User: The target is a nuclear transport factor 2 family protein from Actinomycetes, possibly just one domain of it, and the binder is an antibody Fv.

Target: MADNMHHDKTAGDDRKEFQALLDDWAAAIVANDADRIASFAEPDWELVTPESGPVPLDRFLDAVRSGNLTHSDMTFDVLSVRRHGALTSVVAHGTNHGQWNGAPFRADEWVTEIFVRRDGRWSCALSALTPNTAGRAADV

Starting heavy and light chains: VH: EVQLQESGPSLVKPSQTLSLTCSVTGDSITRDFWSWIRKFPGNKLEYMGYILSPRFAYYHPSLKSRISITRDTSKNQYYLQLNSVTTEDTATYYCASLFSDVWGAGTTVTVSS VL: DIVLTQSPATLSVTPGDSVSLSCRASQSVNKGLHWYQQKSHESPRLLIKYADMLESGIPSRFSGSGSGTDFTLSINSVETEDFGMYFCQQLKKSPYTFGGGTKLEIK

This is the structural model for those sequences.
Amino acid sequence: MADNMHHDKTAGDDRKEFQALLDDWAAAIVANDADRIASFAEPDWELVTPESGPVPLDRFLDAVRSGNLTHSDMTFDVLSVRRHGALTSVVAHGTNHGQWNGAPFRADEWVTEIFVRRDGRWSCALSALTPNTAGRAADV
Amino acid sequence: EVQLQESGPSLVKPSQTLSLTCSVTGDSITRDFWSWIRKFPGNKLEYMGYILSPRFAYYHPSLKSRISITRDTSKNQYYLQLNSVTTEDTATYYCASLFSDVWGAGTTVTVSS
Amino acid sequence: DIVLTQSPATLSVTPGDSVSLSCRASQSVNKGLHWYQQKSHESPRLLIKYADMLESGIPSRFSGSGSGTDFTLSINSVETEDFGMYFCQQLKKSPYTFGGGTKLEIK
């Protein structure tokens, strides 16, 4: 029994898996639920933003908990998933709308996520945002 | 671990510009957002404003015409400038993180002839 | 601006008493409210964040409650080190205004 055509099934399964993971994380962000958002990330997670540089998890969650940062919609389209031993990198196209300090914003960006395997699940260690310059500039 | 220290003059004359420096140690200034808060005689606290990045600062509306908050990432410092001061600007000035979980020791500034 | 009104302005108590301090917001701040203690010649010390989350290192005799416009800081069995000023601050919308304070003093 040899199935030489089975090798690429893992890559397709990975894309579906991380699409579902990012959809669930986006749902938590749109719910503005700080504890649920945090459950997707390592304690030392950072969000690298084009305007402010690295933002640690605690500062991101403070913005959500204070009500200063809210998101009303968020969509990810996973473009690639690449395994690198114990790490997995995910590149997605992301769009969202939200408010910062009562002022609306829109983002259109390339998102890079670095995941680690933690206790039987994927947990994000690093996220980086690259503005999609063909779209609007990100506000935050 | 993060520590904030205010520095600047303790006495400023009316109509002059008050300039204060906040020195940040224990972490990079780019990993948080930073504010200035002052306490008047009589124990009234006023949140003066904050800086997110070189292009994004937010100021109390009553101060907007005369306040500036800036930063210098190479020195790991951020700054308050308050123009055209009056005796009503006499206060203890604090630097603090945006969500006020870390505070400096404070510096008292008297505006007097 | 969101106005925070603290009451009472002064509260005189004996150590061992349990007390509640009030902070009322002019509009809803959801859970975006912090409580601080400030003793003479010190910077403010964060006690309670987001209405009801006890800050690390703060004694469990302190607790916070409320959401929206009405908030309470409770101190169960006041100790001599607890005397001083108490401030609330809203963090929902800039400017992140403070209340006028409550002075907790020994009777």

What is the site like?

Reply: It spans target strand and loop residues around E46 to P56, a helical stretch from R59 to S66, and loops carrying N68 and, just past W100, N101. Numbering runs sequentially along each chain, not by an antibody scheme. All structures and outcomes here are computed, with no measured affinities behind them.

User: In the first round, what does F to R at heavy position 99 do to affinity?

Reply: It reduces predicted affinity. Heavy F99, in CDR-H3, rests against target D62, A63 and S66. The arginine variant has no reliable pose, but a flexible, charged chain is probably a poor substitute for a flat ring against this helix.

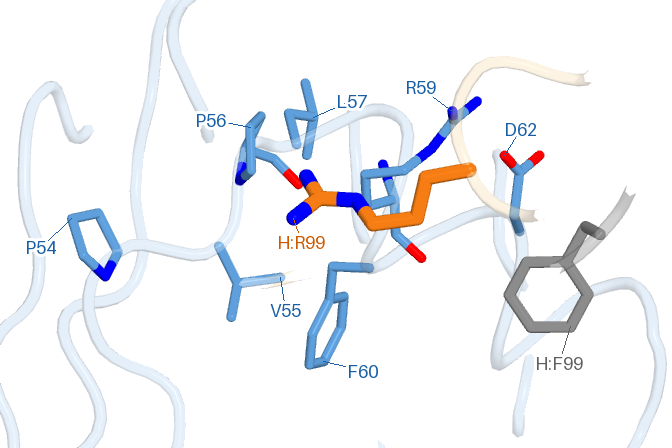
F to R at heavy 99, overlaid on the earlier pose near target R59 and D62, with the old side chain gray, the new orange and target residues blue. These views use one predicted model apiece and draw its polar contacts as dashes; only those that persist from model to model count as bonds in the text.

User: Would S to R at light position 94 be a gain or a loss?

Reply: A predicted loss. Light S94, in CDR-L3, hydrogen-bonds through its backbone to target N101. Arginine's placement is uncertain, though its length or charge may not suit that loop.

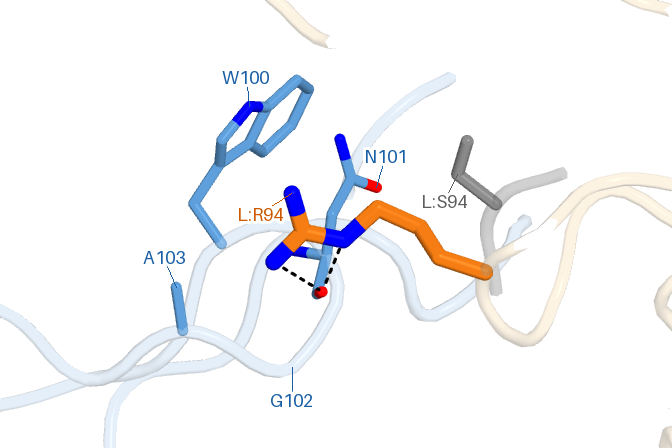
S to R at light 94, with target W100, N101 and G102.

User: Does F to H at heavy position 99 bring stronger binding than the reference, our best design so far?

Reply: No, predicted binding weakens, with no dependable pose. Histidine keeps a ring but is smaller and more polar. Together with arginine, it suggests that the patch around target A63 prefers a nonpolar face.

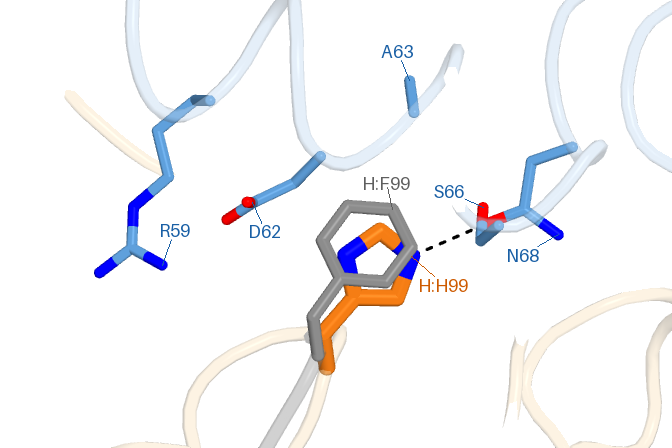
F to H at heavy 99, with target D62, A63 and S66.

User: Would you expect F to D at heavy position 33, plus Y to L at light position 50, to loosen the hold?

Reply: Yes, it loosens in the model. Heavy F33, in CDR-H1, lies against target S52 and V55. Light Y50, in CDR-L2, hydrogen-bonds to the side chain and backbone of target D62 and contacts R65 and S66. Both rings go and the pose is unresolved, so either edit could be responsible.

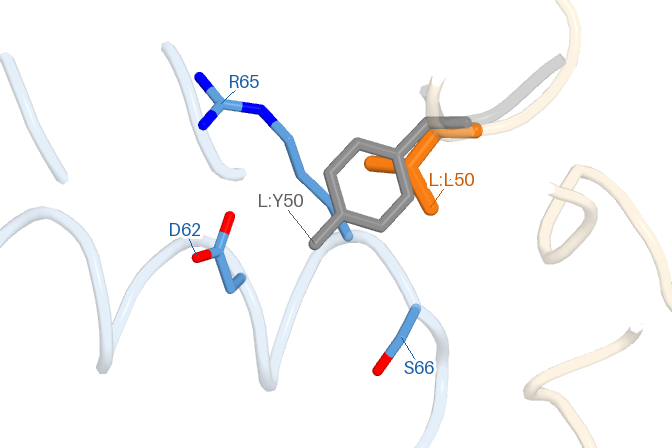
Y to L at light 50, overlaid on the earlier pose by target D62, R65 and S66.

User: What do Y to F at heavy position 50 and L to S at light position 91 do to affinity?

Reply: They lower it, as computed. Heavy Y50, in CDR-H2, hydrogen-bonds to target N101, and phenylalanine lacks its hydroxyl. Light L91 bonds to target N68 through its backbone, which serine could also do. With no trustworthy pose, their effects can't be separated.

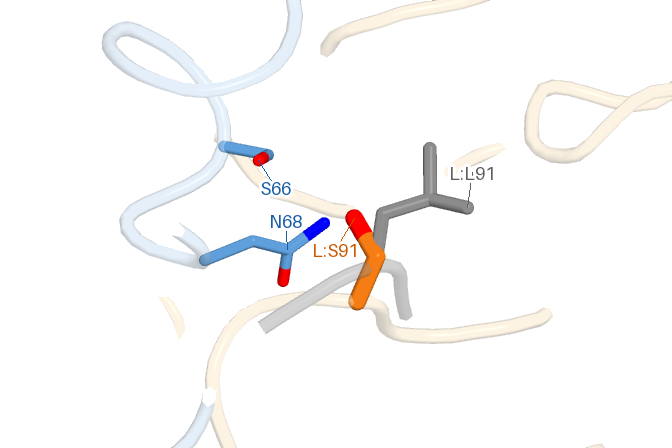
L to S at light 91, with target S66 and N68.

User: Is R to L at heavy position 31 a gain or a loss?

Reply: A loss, by prediction. Heavy R31, in CDR-H1, forms a salt bridge with target E46 and leans on P56. Leucine's position is unsettled, but it cannot pair with the acid, which is the likely cost.

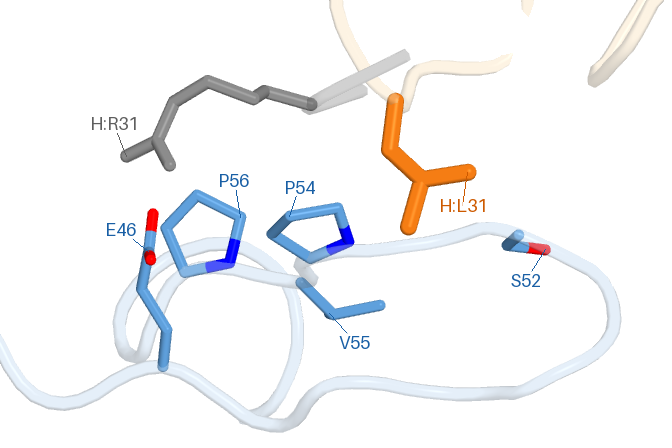
R to L at heavy 31, with target E46 and P56.

User: Do L to Q at heavy position 52 and Y to Q at heavy position 58 strengthen binding?

Reply: No, modelled binding weakens. In CDR-H2, heavy L52 sits against target W100, while heavy Y58 only grazes target N101. Making a hydrophobic contact polar may hurt, but the edits come together and yield no credible pose.

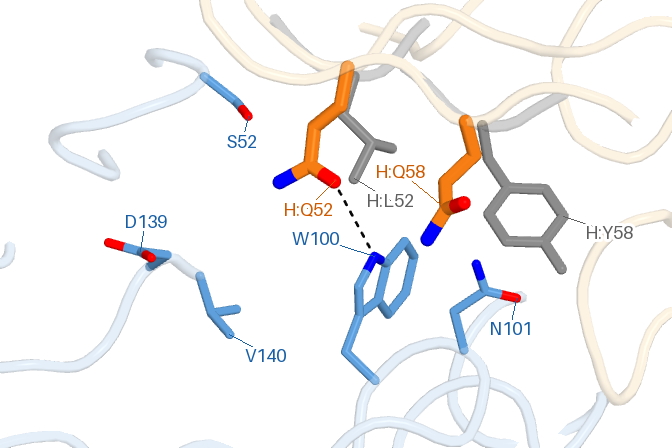
L to Q at heavy 52 and Y to Q at heavy 58, with target S52, W100 and N101.

User: Would Y to K at light position 50 loosen the hold?

Reply: Yes, it is predicted to loosen, and the pose is uncertain. Lysine could in principle pair with target D62, but it gives up the ring lying along R65 and S66. Charge alone apparently cannot replace tyrosine's shape and hydroxyl.

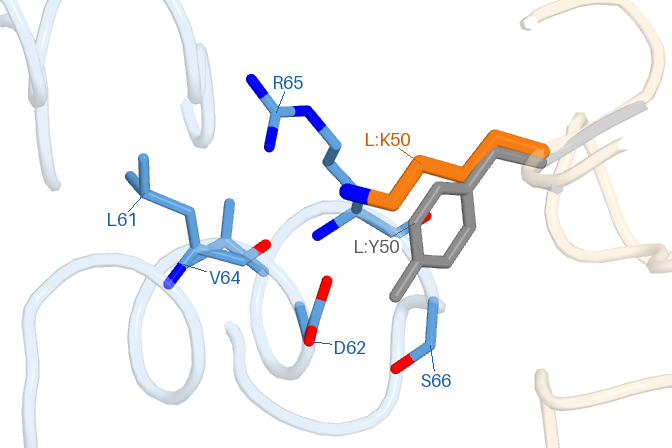
Y to K at light 50, overlaid on the earlier pose by target D62, R65 and S66.

User: What do D to V at heavy position 32 and Y to A at light position 50 do to affinity?

Reply: They reduce computed affinity. Heavy D32 makes a salt bridge with target R59 that valine cannot, and alanine strips away the tyrosine's reach to target D62. No firm pose emerges, and neither edit can be singled out. The starting design remains the reference.

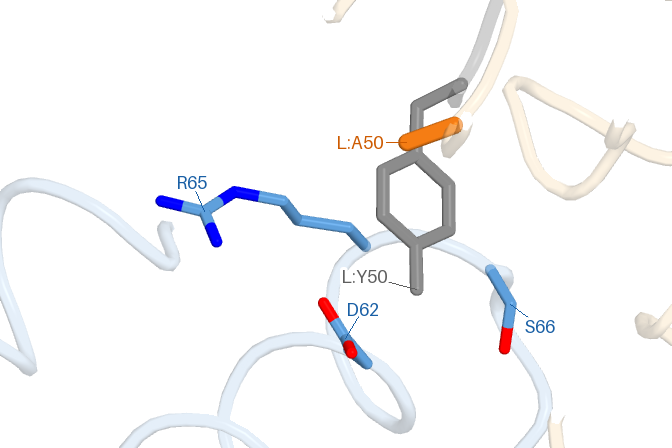
Y to A at light 50, with target D62, R65 and S66.

User: Would F to N at heavy position 56 be a gain or a loss?

Reply: A predicted gain. Heavy F56, in CDR-H2, presses against target E51, whereas asparagine only brushes it. Heavy S53 now meets target S52 and the backbone of light K92 bonds to target N68, while light M53 leaves target R65. A smaller, polar residue may suit this acidic loop and let the binder settle differently. This becomes the reference.

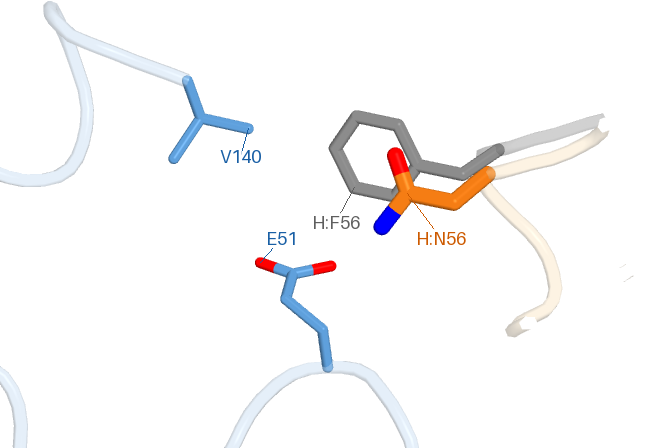
F to N at heavy 56, with target E51.

User: Do R to I at heavy position 31 and G to F at light position 32 give stronger binding?

Reply: No, predicted binding weakens sharply. Isoleucine forfeits the salt bridge to target E46. Light G32, in CDR-L1, skims target R65 and S66, where a ring may not fit. Without a reliable pose, crowding is only a guess, and the blame can't be divided.

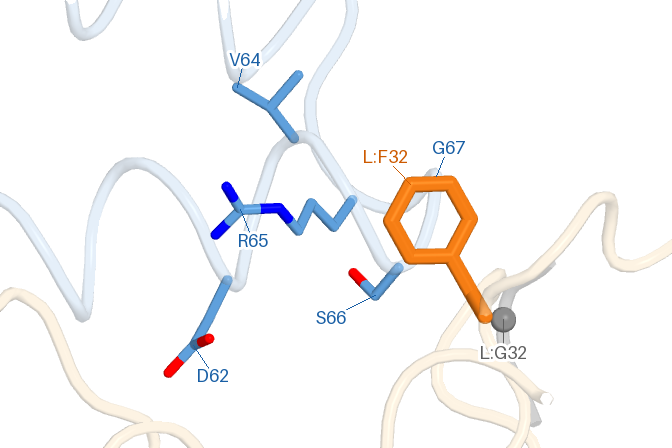
G to F at light 32, overlaid on the earlier pose by target R65 and S66.

User: Would L to W at light position 91, with S to D at light position 94, loosen the hold?

Reply: Yes, it loosens greatly in the model. In the reference, light L91 bonds through its backbone to target N68, and light S94 bonds to target N101 through backbone and side chain. Added bulk or charge could disturb either, but the variant can't be placed with confidence.

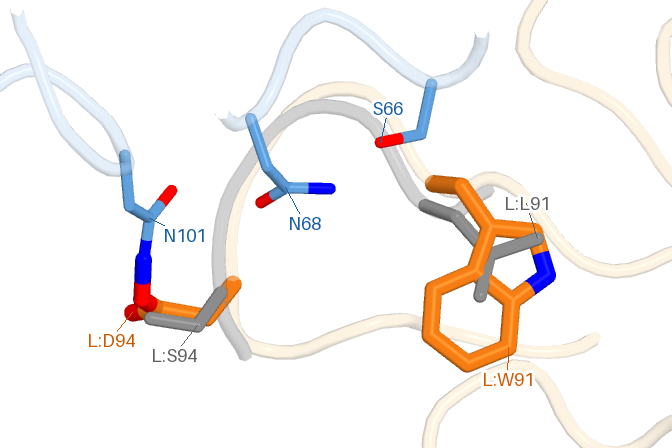
L to W at light 91 and S to D at light 94, with target S66, N68 and N101.

User: What do L to F at heavy position 52 and Y to F at light position 96 do to affinity?

Reply: They raise predicted affinity. Heavy 52 trades leucine's contact with target W100 for a ring against target S52. Light 96, in CDR-L3, loses its hydrogen bond to target N68 and only grazes N68 and N101, and light L91 loses its bond to N68 too. Better packing may outweigh those losses, but the contacts don't clearly explain the gain, and neither edit is isolated. Both join the reference.

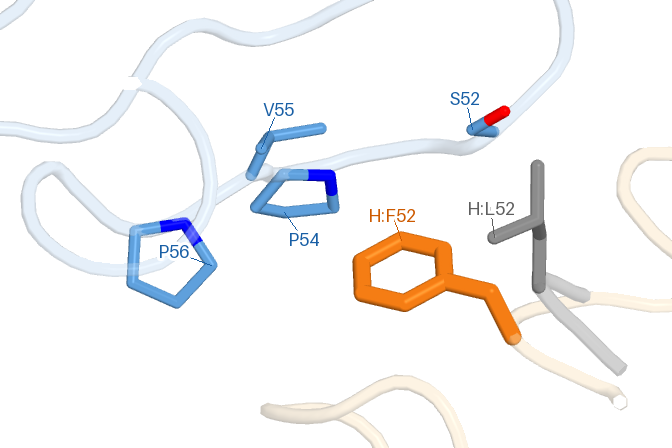
L to F at heavy 52, with the old binder overlaid on the new pose by target S52 and V55.

User: Is S to V at light position 94 a gain or a loss?

Reply: A gain, as modelled. Serine's hydrogen bonds to target N101 give way to valine packing against it, and heavy Y50 regains its hydrogen bond to N101. Given the arginine and aspartate variants, a compact, uncharged side chain seems to fit best. Valine is carried forward.

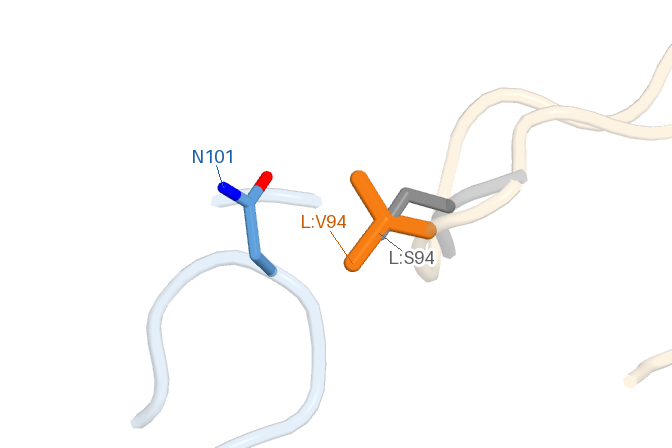
S to V at light 94, with target N101.

User: Does Y to S at light position 50 bring stronger binding than the reference?

Reply: No, predicted binding is far weaker, with no convincing pose. Serine keeps a hydroxyl but is probably too short to bond to target D62 while covering R65 and S66. Every replacement tried here lacks that aromatic reach.

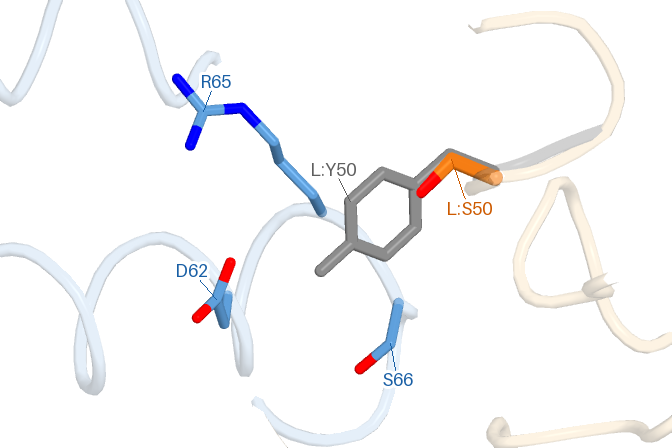
Y to S at light 50, overlaid on the earlier pose by target D62, R65 and S66.

User: Which design is best overall?

Reply: The one with heavy F52 and N56 and light V94 and F96. Its predicted binding is far better than the start's, with moderate confidence in the interface.

Final heavy and light chains: VH: EVQLQESGPSLVKPSQTLSLTCSVTGDSITRDFWSWIRKFPGNKLEYMGYIFSPRNAYYHPSLKSRISITRDTSKNQYYLQLNSVTTEDTATYYCASLFSDVWGAGTTVTVSS VL: DIVLTQSPATLSVTPGDSVSLSCRASQSVNKGLHWYQQKSHESPRLLIKYADMLESGIPSRFSGSGSGTDFTLSINSVETEDFGMYFCQQLKKVPFTFGGGTKLEIK

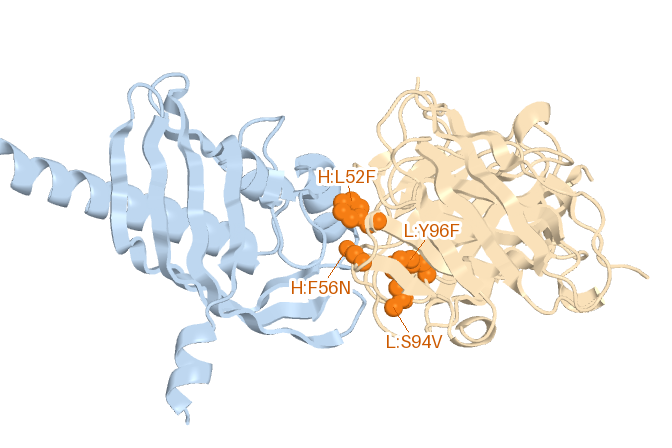
The whole final complex, with the target pale blue, the binder pale orange and side chains that differ from the start as orange spheres.

User: So what does this target want from a binder?

Reply: The predictions favor aromatic rings along the target helix: light Y50, bonding to D62 and covering R65 and S66, and heavy F99 against D62 and A63. They favor complementary charges, with heavy R31 at target E46 and, less directly tested, heavy D32 at target R59.

Near target S52, they favor small, polar heavy N56, which hydrogen-bonds to it in the final model. At target N101, they favor compact light V94 alongside the hydroxyl of heavy Y50. The evidence for other nonpolar contacts comes only from paired edits: heavy F52 on target S52 and V55, heavy F33 now on R59 and W100, and light F96 on N68.

They disfavor replacing light Y50, making heavy 99 polar, removing the charge at heavy 31 and putting a charge at light 94. Bulky rings at light 32 and 91 also look risky, though each is tested only alongside another edit.